A lysine on one of the target's helices was the most distinctive residue of this site, with loops from both antibody chains gathered around it. The target was a TerB family tellurite resistance protein from Cryomorphaceae, possibly a single domain of it, and the binder was an antibody Fv. All structures and binding effects here were inferred by computation, and none was observed.

Target: MIEIKKAFQKLTEDELNQLLDTPVWMALLAAHVGDGKVSEDERAEAVKLAHLRTFTSQKSLREFYALVDQRFETRFDLLLKRVPKKHEDSVVFIEAQVKRGHALLLKVDPDLAIDMEDSLESFYKHVFNADKSFFQYFALPIFSARLDKHSKYDFDEGGD

Starting design: VH: EVKLEESGAELVRPGASVTLSCAASGYTFTRHEMHWVKQPPVGGLEWIGTLNPRKGRTAYNQNFKGRATLTADKSSSTAYMELRSLTSEDSAVYYCTRYSYRFSSGNPSDVLDYWGQGTSVTVSS VL: DIQMTQSPSSLSASLGGKVTITCQSSQDVAGFLGWYQHKPGKGPRLLIHYGTSLQPDIPSRFSGSGSGRDYSFSISNLEPEDTATYYCLQLLSLPYTFGAGTKLELK

Computed backbone of the complex, before any changes:
């Protein structure tokens, strides 16, 4: 709560919105792997996963996902309208949005940024897997000791 | 100073396997993906694949999937590429290269910013 | 896969002159494009990232421009050391793909 405001203090409002939209872009990317269209089932599963992350994620990430969840469904619908119709163009367009959001982790507190990177990748992988029974067994995370120093996104001074 | 030191030239027979190494120094090895690129004698550069040494995640160009294996040893900061079932079409110089994110005027940028000197592989009967 | 069409395949130019190389992608790469210099016996060297941004240690006579699908790379005030092969590379979508290269020779 207070910690999350501090972790994002280097982001502009537009950058924060891009970061908060990143799980939406990842859901759209996963849905477009096939035919460049989103079924009602895929949409519903993405919205449900985003909501589940508010209480199933590591404690450090629950505030992030709470902000994501507040707007996820509305943003999903709005951002889908911006996607080009051709599948090959849509995939590349969405990939650019995911990369932009992902790179913003360089401006997030390094410890949180590492956890966010791993969580966002997990989000992408799980939204592609439409097995709803998987969520019934999703246990609350236990914070582990860091096994790595800083992510590749800890590059504050070199943005030039 | 970032340095990527690749293993020496290889002369191998068709059907054999070869393992190339890339020893990294001057940066935190686990913070950067390592990518591999092929330069055949004629033609342009071809991306082979990537390895994330922190998690061991890999992705491969379909042209090399099943024949190339990317691994890393964190303790020695060394990346490896094994190529199996070699043919004369595999005769090439192979580069390792470091992947980084950067910002430019508020825009993110992906780069392959440091490259090894290349390892020549010659496949001859 | 994103195809990168690089043109021309070769150039011959005079010292002090200027050359321009173009690269067109089959899809919008959104600025995720770099320009590389490659000399025999060495690994490629990054010159320009994000289509337009010059690497810190690279002289300002190198420049990049463009967006979307259309990118250009220029070298002004050509020096003998600029003899090399130049490549564009898109780093947006896997597999990452290079242009075919442009071999620059100085007269």
């Amino acid at each position: 709560m207070i910690e999350i405001k501090k972790a994002f203090q280097k982001l502009t409002e537009d950058e924060l919105n891009q970061l908060l939209d990143t799980p939406v872009w990842m859901a759209l990317l996963a849905a477009h792997v096939g035919d460049g269209k989103v079924s009602e089932d895929e949409r519903a599963e993405a919205v449900k996963l985003a909501h589940l992350r508010t209480f199933t994620s590591q404690k450090s990430l629950r505030e992030f996902y709470a902000l994501v969840d507040q707007r996820f469904e509305t943003r999903f619908d709005l951002l889908l309208k911006r996607v080009p119709k051709k599948h090959e163009d849509s995939v590349v367009f969405i990939e650019a949005q995911v990369k932009r959001g992902h790179a913003l982790l360089l401006k997030v507190d390094p410890d949180l940024a590492i956890d966010m990177e791993d969580s966002l990748e997990s989000f992408y992988k799980h939204v592609f897997n439409a097995d709803k029974s998987f969520f019934q067994y999703f246990a609350l995370p236990i914070f582990s000791a860091r096994l790595d120093k800083h992510s590749k996104y800890d590059f504050d001074e070199g943005g030039d | 100073e970032v340095k990527l030191e690749e293993s020496g030239a290889e002369l191998v027979r068709p059907g054999a396997s070869v393992t190339l190494s890339c020893a990294a120094s001057g940066y935190t090895f686990t913070r950067h993906e390592m990518h591999w690129v092929k330069q055949p004698p004629v033609g342009g550069l071809e991306w082979i694949g990537t390895l994330n040494p922190r998690k061991g995640r890999t992705a491969y160009n379909q042209n090399f999937k099943g024949r190339a294996t990317l691994t890393a040893d964190k303790s020695s900061s060394t990346a490896y590429m094994e190529l199996r079932s070699l043919t004369s079409e595999d005769s090439a110089v192979y580069y390792c290269t470091r992947y980084s994110y950067r910002f430019s005027s508020g825009n993110p940028s992906d780069v392959l910013d440091y490259w090894g000197q290349g390892t020549s592989v010659t496949v001859s009967s | 896969d994103i195809q990168m069409t690089q043109s021309p395949s070769s150039l011959s130019a005079s010292l002090g002159g200027k050359v321009t190389i173009t690269c067109q992608s089959s899809q919008d790469v959104a600025g995720f494009l770099g320009w590389y210099q490659h000399k025999p016996g060495k690994g490629p060297r990054l010159l320009i990232h994000y289509g337009t941004s010059l690497q810190p240690d690279i002289p300002s006579r190198f420049s990049g421009s463009g967006s979307g699908r259309d990118y250009s790379f220029s070298i002004s005030n050509l020096e003998p050391e600029d003899t090399a092969t130049y490549y564009c590379l898109q780093l947006l979508s896997l597999p990452y793909t290079f242009g075919a290269g442009t071999k620059l020779e100085l007269k």

Numbering runs sequentially along each chain rather than following an antibody scheme. Binder residues are marked heavy or light, and other residues belong to the target.

The lysine, Lys99, began in a salt bridge with heavy Asp110 and hydrogen-bonded to light Tyr96 and the backbone of light Leu91 and Leu92. Heavy CDR-H3 lay along the same helix, while heavy Arg54, Lys55 and Arg57 faced an acidic patch of Glu117, Asp118 and Glu121. Each mutant was compared with the baseline, the best design up to that point.

The predicted effect of heavy Glu33→Leu, heavy Asp110→Glu and light Gln55→Glu was stronger binding. Heavy Glu110 in CDR-H3 kept the salt bridge to Lys99 and also packed against it, plausibly thanks to its extra methylene. The other two positions had no lasting target contact before or after. The pose moved and no swap was tested alone, so credit remained uncertain. All three entered the baseline.

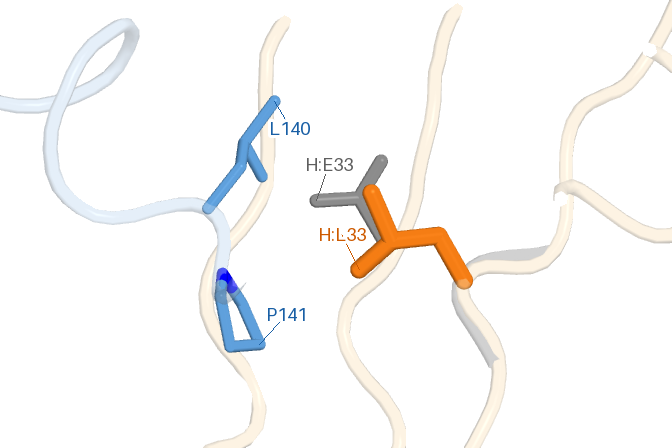
Heavy Glu33→Leu near Leu140 and Pro141, with the old binder overlaid on the new pose, the old side chain gray, the new one orange and target residues blue. Here and below, any dashes link polar atoms that lie close in one sampled model; the text counts only contacts that most of the models share.

Heavy Arg31→Tyr, heavy Tyr99→Gln and heavy Glu110→Gln together were predicted to be a severe impairment. The mutant could not be placed reliably on the target, leaving no new contacts to read. Heavy Arg31 had only grazed Phe143 and Ser144, and heavy Tyr99 had held no persistent contact. Losing the charge that paired with Lys99 was the clearest suspect, since glutamine resembles glutamate in shape but cannot form a salt bridge. The baseline stood.

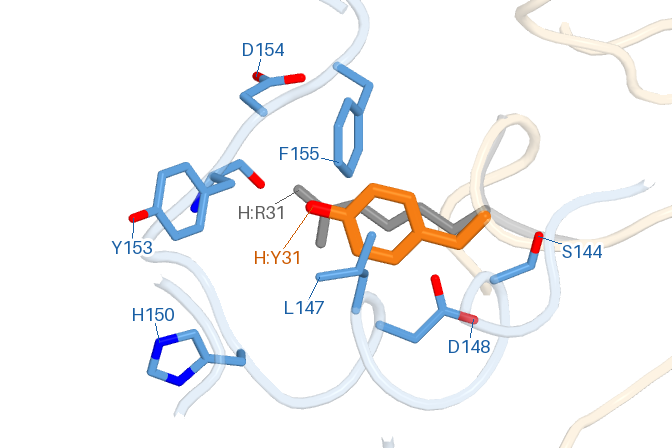
Heavy Arg31→Tyr, overlaid on the baseline pose near Ser144, Asp148 and Phe155.

Basically, heavy Arg54→Lys with light Ser93→Lys pushed predicted binding far downward. No dependable pose emerged, and neither swap was kept. In this baseline heavy Arg54 merely brushed Glu117 and Phe155, whereas light Ser93 in CDR-L3 hydrogen-bonded to Glu95. A lysine might seem a natural partner for that glutamate, but it may have been too long for the space, or repelled by nearby Lys99.

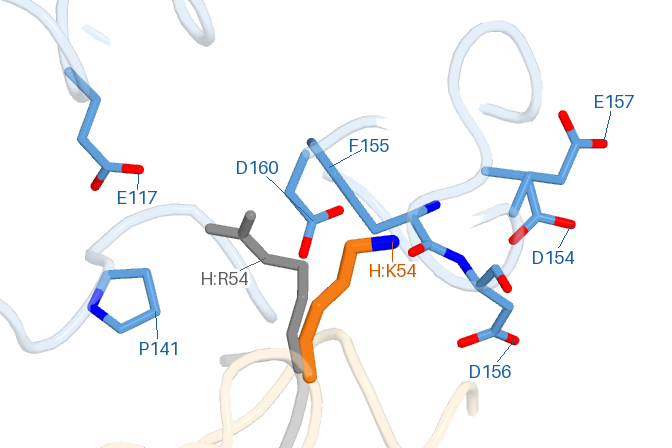
Heavy Arg54→Lys, overlaid on the baseline pose near Glu117, Pro141 and Phe155.

When heavy Lys55→Asp, heavy Ser100→Leu and heavy Gly106→Tyr were introduced, the modelled complex was much weaker. Heavy Lys55 had formed salt bridges with Asp118 and Glu121, so an aspartate would have turned attraction into repulsion. The two CDR-H3 positions had little or no target contact, though bulkier residues could have reshaped that loop. With no trustworthy pose these explanations stayed open, and the mutant was dropped.

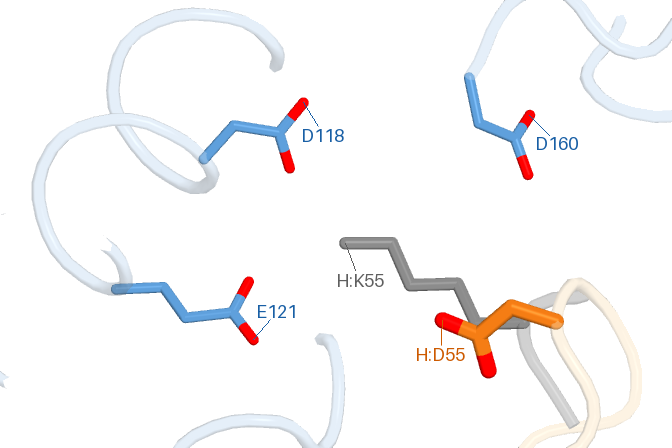
Heavy Lys55→Asp, overlaid on the baseline pose near Asp118, Glu121 and Asp160.

For heavy Pro108→Ala with light Phe32→Met, the prediction was that binding worsened sharply. Heavy Pro108 had rested against Arg100 and Ala103, and light Phe32 against Ala96 and Lys99. The swaps replaced both rigid rings on this helix with smaller or more flexible side chains, which probably fitted less snugly. The binding mode became uncertain, and the baseline was retained.

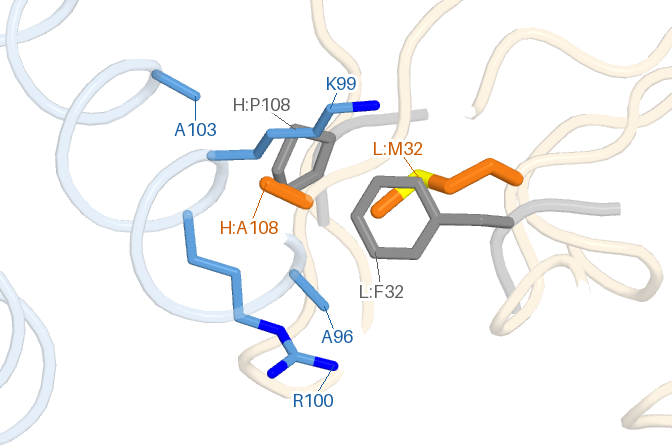
Heavy Pro108→Ala and light Phe32→Met beside Ala96, Lys99, Arg100 and Ala103.

Heavy Arg57→Ser, heavy Ser100→Arg and light Leu92→Ile were predicted to weaken binding greatly. Again no pose was reliable, and the swaps were discarded. Heavy Arg57 had paired with Glu121, while heavy Ser100 had no regular partner. Light Leu92 had covered Val92, Glu95 and Ala96 while its backbone bonded to Lys99. Isoleucine branches closer to the backbone and might have disturbed both roles, but its share of the loss was unknown.

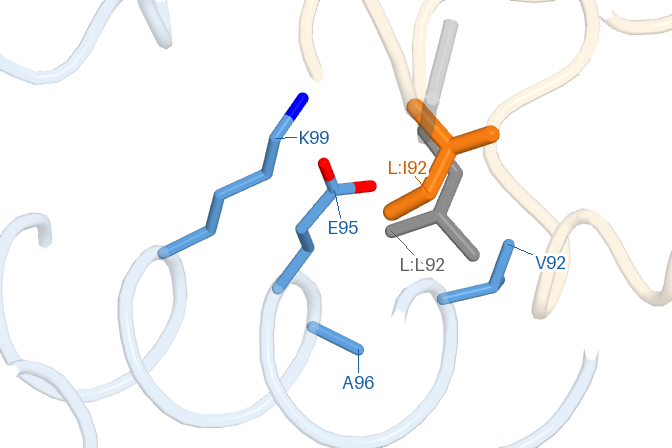
Light Leu92→Ile beside Val92, Glu95, Ala96 and Lys99.

The predicted result of heavy Tyr27→Asn, heavy Thr28→Arg and heavy Pro108→Leu was far weaker binding. The two CDR-H1 residues had made no sustained target contact, although the tyrosine may have supported its own loop. Heavy Pro108 had now been replaced by both a smaller and a larger residue in mutants without a credible pose. That suggested its ring mattered against Arg100 and Ala103, though other swaps accompanied it each time. Nothing was carried forward.

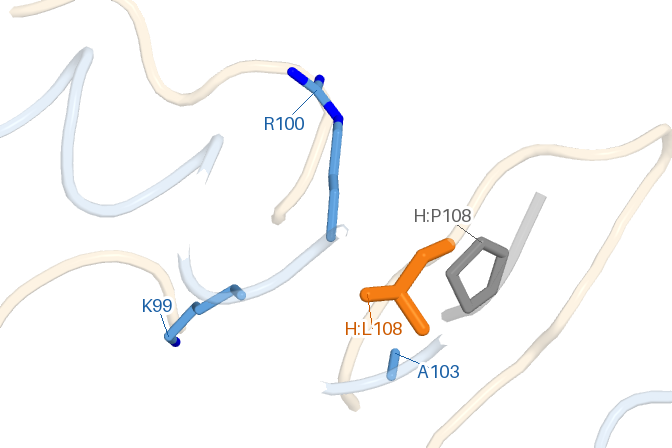
Heavy Pro108→Leu beside Lys99, Arg100 and Ala103.

Heavy Arg31→Asp with light Gln27→Leu was a predicted improvement. In an altered pose, heavy Asp31 lay against Arg146, where the arginine had only skimmed Phe143 and Ser144. Light Leu27 in CDR-L1 extended the glutamine's contact with Val92 to Glu88 and Asp89. Leucine plausibly suited the valine and the carbon portions of those acidic side chains. Either swap could have been responsible, and both joined the baseline.

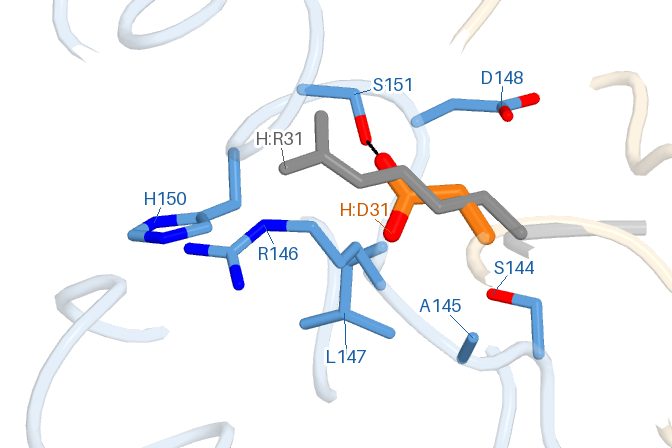
Heavy Arg31→Asp near Ser144, Arg146 and Asp148.

Heavy Asp31→Arg, heavy Leu33→Gln and heavy Arg57→Glu pushed predicted binding upward. The pose changed again, and the restored heavy Arg31 left Arg146 to pack against Ile142 and hydrogen-bond to its backbone. Heavy Gln33 gave up the leucine's contact with Pro141 and lightly touched Tyr137, Phe138 and Ala139.

Heavy Arg57 had paired with Glu121 and packed against Phe135, but sat near the like charge of Lys125. The glutamate reversed that compromise, pairing with Lys125 while sitting near Glu121. Elsewhere, heavy Arg54 gained a salt bridge to Asp118 and light Tyr96 regained its hydrogen bond to Lys99, so the benefit may have come from the overall fit. This mutant became the baseline.

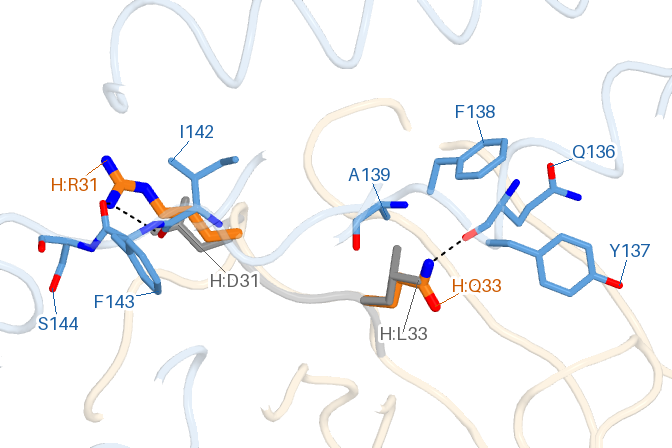
Heavy Asp31→Arg and heavy Leu33→Gln near Tyr137, Ala139 and Ile142, with the old binder overlaid on the new pose.

With light Asp28→Val and light Ser93→Tyr, the computed complex was much weaker. It had no convincing pose and was set aside. Light Asp28 had been only a marginal neighbour of Val92, while light Ser93 still bonded to Glu95. Both lysine and tyrosine at this position had now accompanied large losses, consistent with limited room, though neither was tested alone.

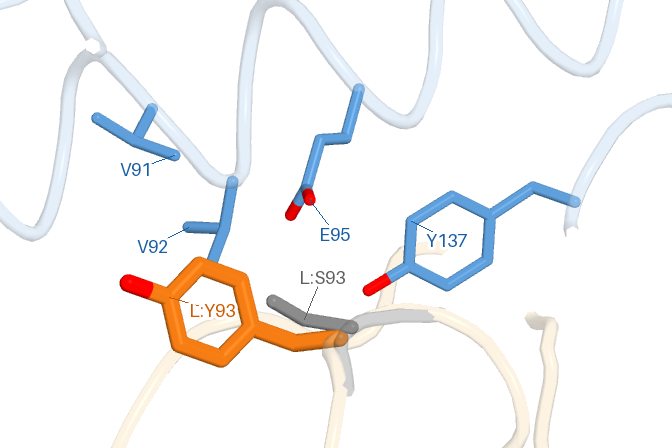
Light Ser93→Tyr, overlaid on the baseline pose near Val92, Glu95 and Tyr137.

For heavy Arg31→Trp, heavy Asn52→Trp and light Tyr50→Trp, predicted binding worsened. Heavy Trp31 traded the contacts with Ile142 for packing against Asp148 and Ser151. Heavy Trp52 lay against Ser144, where the asparagine had just reached Ala139, and light Trp50 stayed as marginal to Arg100 as the tyrosine had been. The pose moved, and the heavy-chain rings met polar residues that probably offered little hydrophobic reward. The baseline stayed.

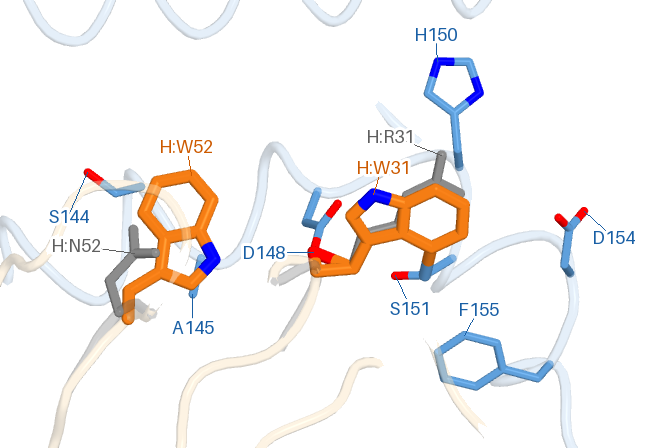
Heavy Arg31→Trp and heavy Asn52→Trp near Ser144, Asp148 and Ser151, with the old binder overlaid on the new pose.

Heavy Tyr99→Val, light Phe32→Ile and light Tyr96→Phe weakened modelled binding. Light Ile32 kept Ala96 but no longer reached Lys99. Light Phe96, lacking the hydroxyl, lost the hydrogen bond to Lys99 and moved from Tyr137 to Pro141, while heavy Val99 lost a faint contact with Ala139. In the shifted pose heavy Glu110 also stopped packing against Lys99, although light Leu92 began to. A looser hold on the lysine was the likeliest explanation, and the swaps were not kept.

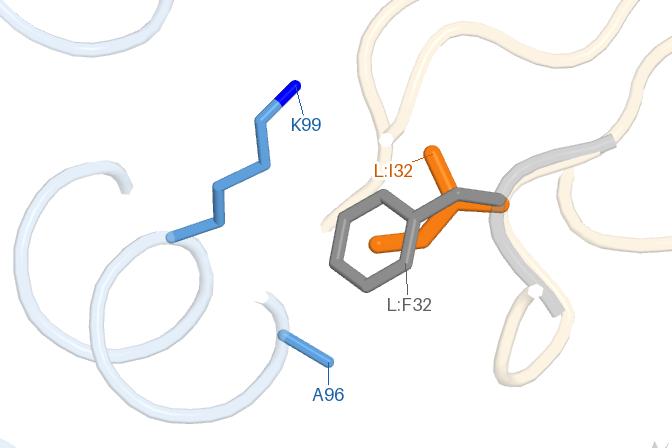
Light Phe32→Ile beside Ala96 and Lys99, with the old binder overlaid on the new pose.

The expected effect of heavy Lys55→Arg, heavy Arg98→Ser and light Leu94→Ala was binding neither stronger nor weaker. Heavy Arg55 kept the salt bridge to Glu121 and packed against it, but lost Asp118. Heavy position 98 had no stable contact either way. Light Ala94 no longer reached Tyr137, and light Tyr96 lost its bond to Lys99 as the pose adjusted. The contacts did not explain why these losses cost so little. The baseline was unchanged.

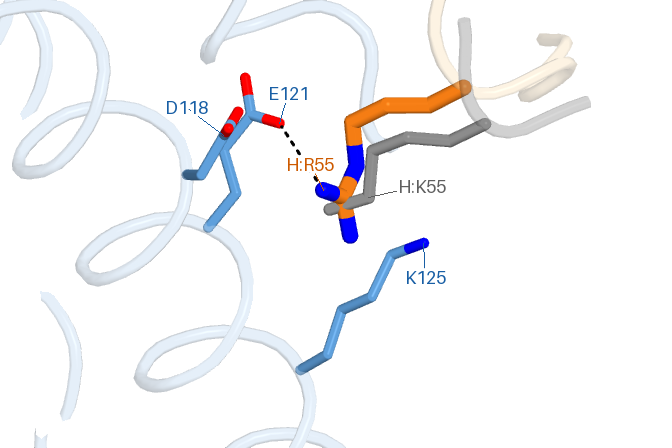
Heavy Lys55→Arg near Asp118, Glu121 and Lys125.

Heavy Arg31→Pro, light Leu27→Met and light Leu94→Ile were predicted to be a wash. Heavy Pro31 exchanged Ile142 for Pro141, Phe143 and Asp148. Light Met27 covered Glu88 and Val92 as leucine had, and light Ile94 lost Tyr137. As the pose moved, heavy Thr28 met Phe143, heavy Thr30 bonded to Asp148 and heavy Gln33 bonded to the backbone of Ala139. These gains may have offset heavy Arg54 losing its salt bridges to Glu117 and Asp118. The baseline held.

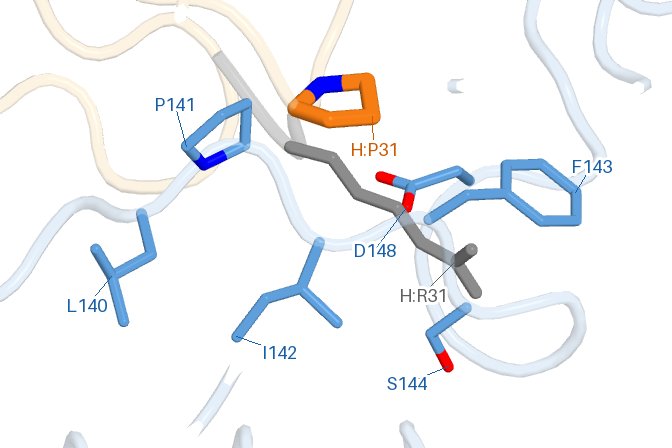
Heavy Arg31→Pro near Pro141, Ile142, Phe143 and Asp148.

The best design overall came from the ninth mutant and was predicted to bind far better than the start, with a confidently modelled interface. Its net swaps were heavy Glu33→Gln, heavy Arg57→Glu, heavy Asp110→Glu, light Gln27→Leu and light Gln55→Glu.

Final design: VH: EVKLEESGAELVRPGASVTLSCAASGYTFTRHQMHWVKQPPVGGLEWIGTLNPRKGETAYNQNFKGRATLTADKSSSTAYMELRSLTSEDSAVYYCTRYSYRFSSGNPSEVLDYWGQGTSVTVSS VL: DIQMTQSPSSLSASLGGKVTITCQSSLDVAGFLGWYQHKPGKGPRLLIHYGTSLEPDIPSRFSGSGSGRDYSFSISNLEPEDTATYYCLQLLSLPYTFGAGTKLELK

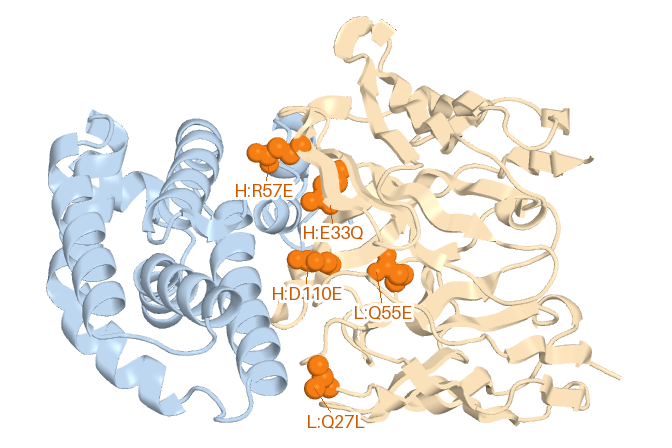
The final complex, with the target pale blue, the binder pale orange and side chains that differ from the start as orange spheres.

Although no swap was tested alone, the predictions favored a binder built around Lys99. That meant an acid at heavy 110, preferably glutamate, along with light Phe32, light Tyr96 and the backbone of light Leu91 and Leu92. Along the same helix they favored heavy Pro108, light Leu92 and a small hydrogen-bonding residue at light 93, with leucine or methionine at light 27 over Val92. Heavy Tyr101 and Phe103 also packed around Ala103 but were never varied.

At the acidic patch, the predictions favored heavy Arg54 and a positive charge at heavy 55, while heavy 57 could carry glutamate toward Lys125. Heavy 31 and light 94 appeared more tolerant. The changes to avoid were those that accompanied predicted losses: neutralizing heavy 110, making heavy 55 acidic, replacing heavy Pro108 or light Phe32, enlarging light Ser93, and adding several tryptophans at the edge of the site.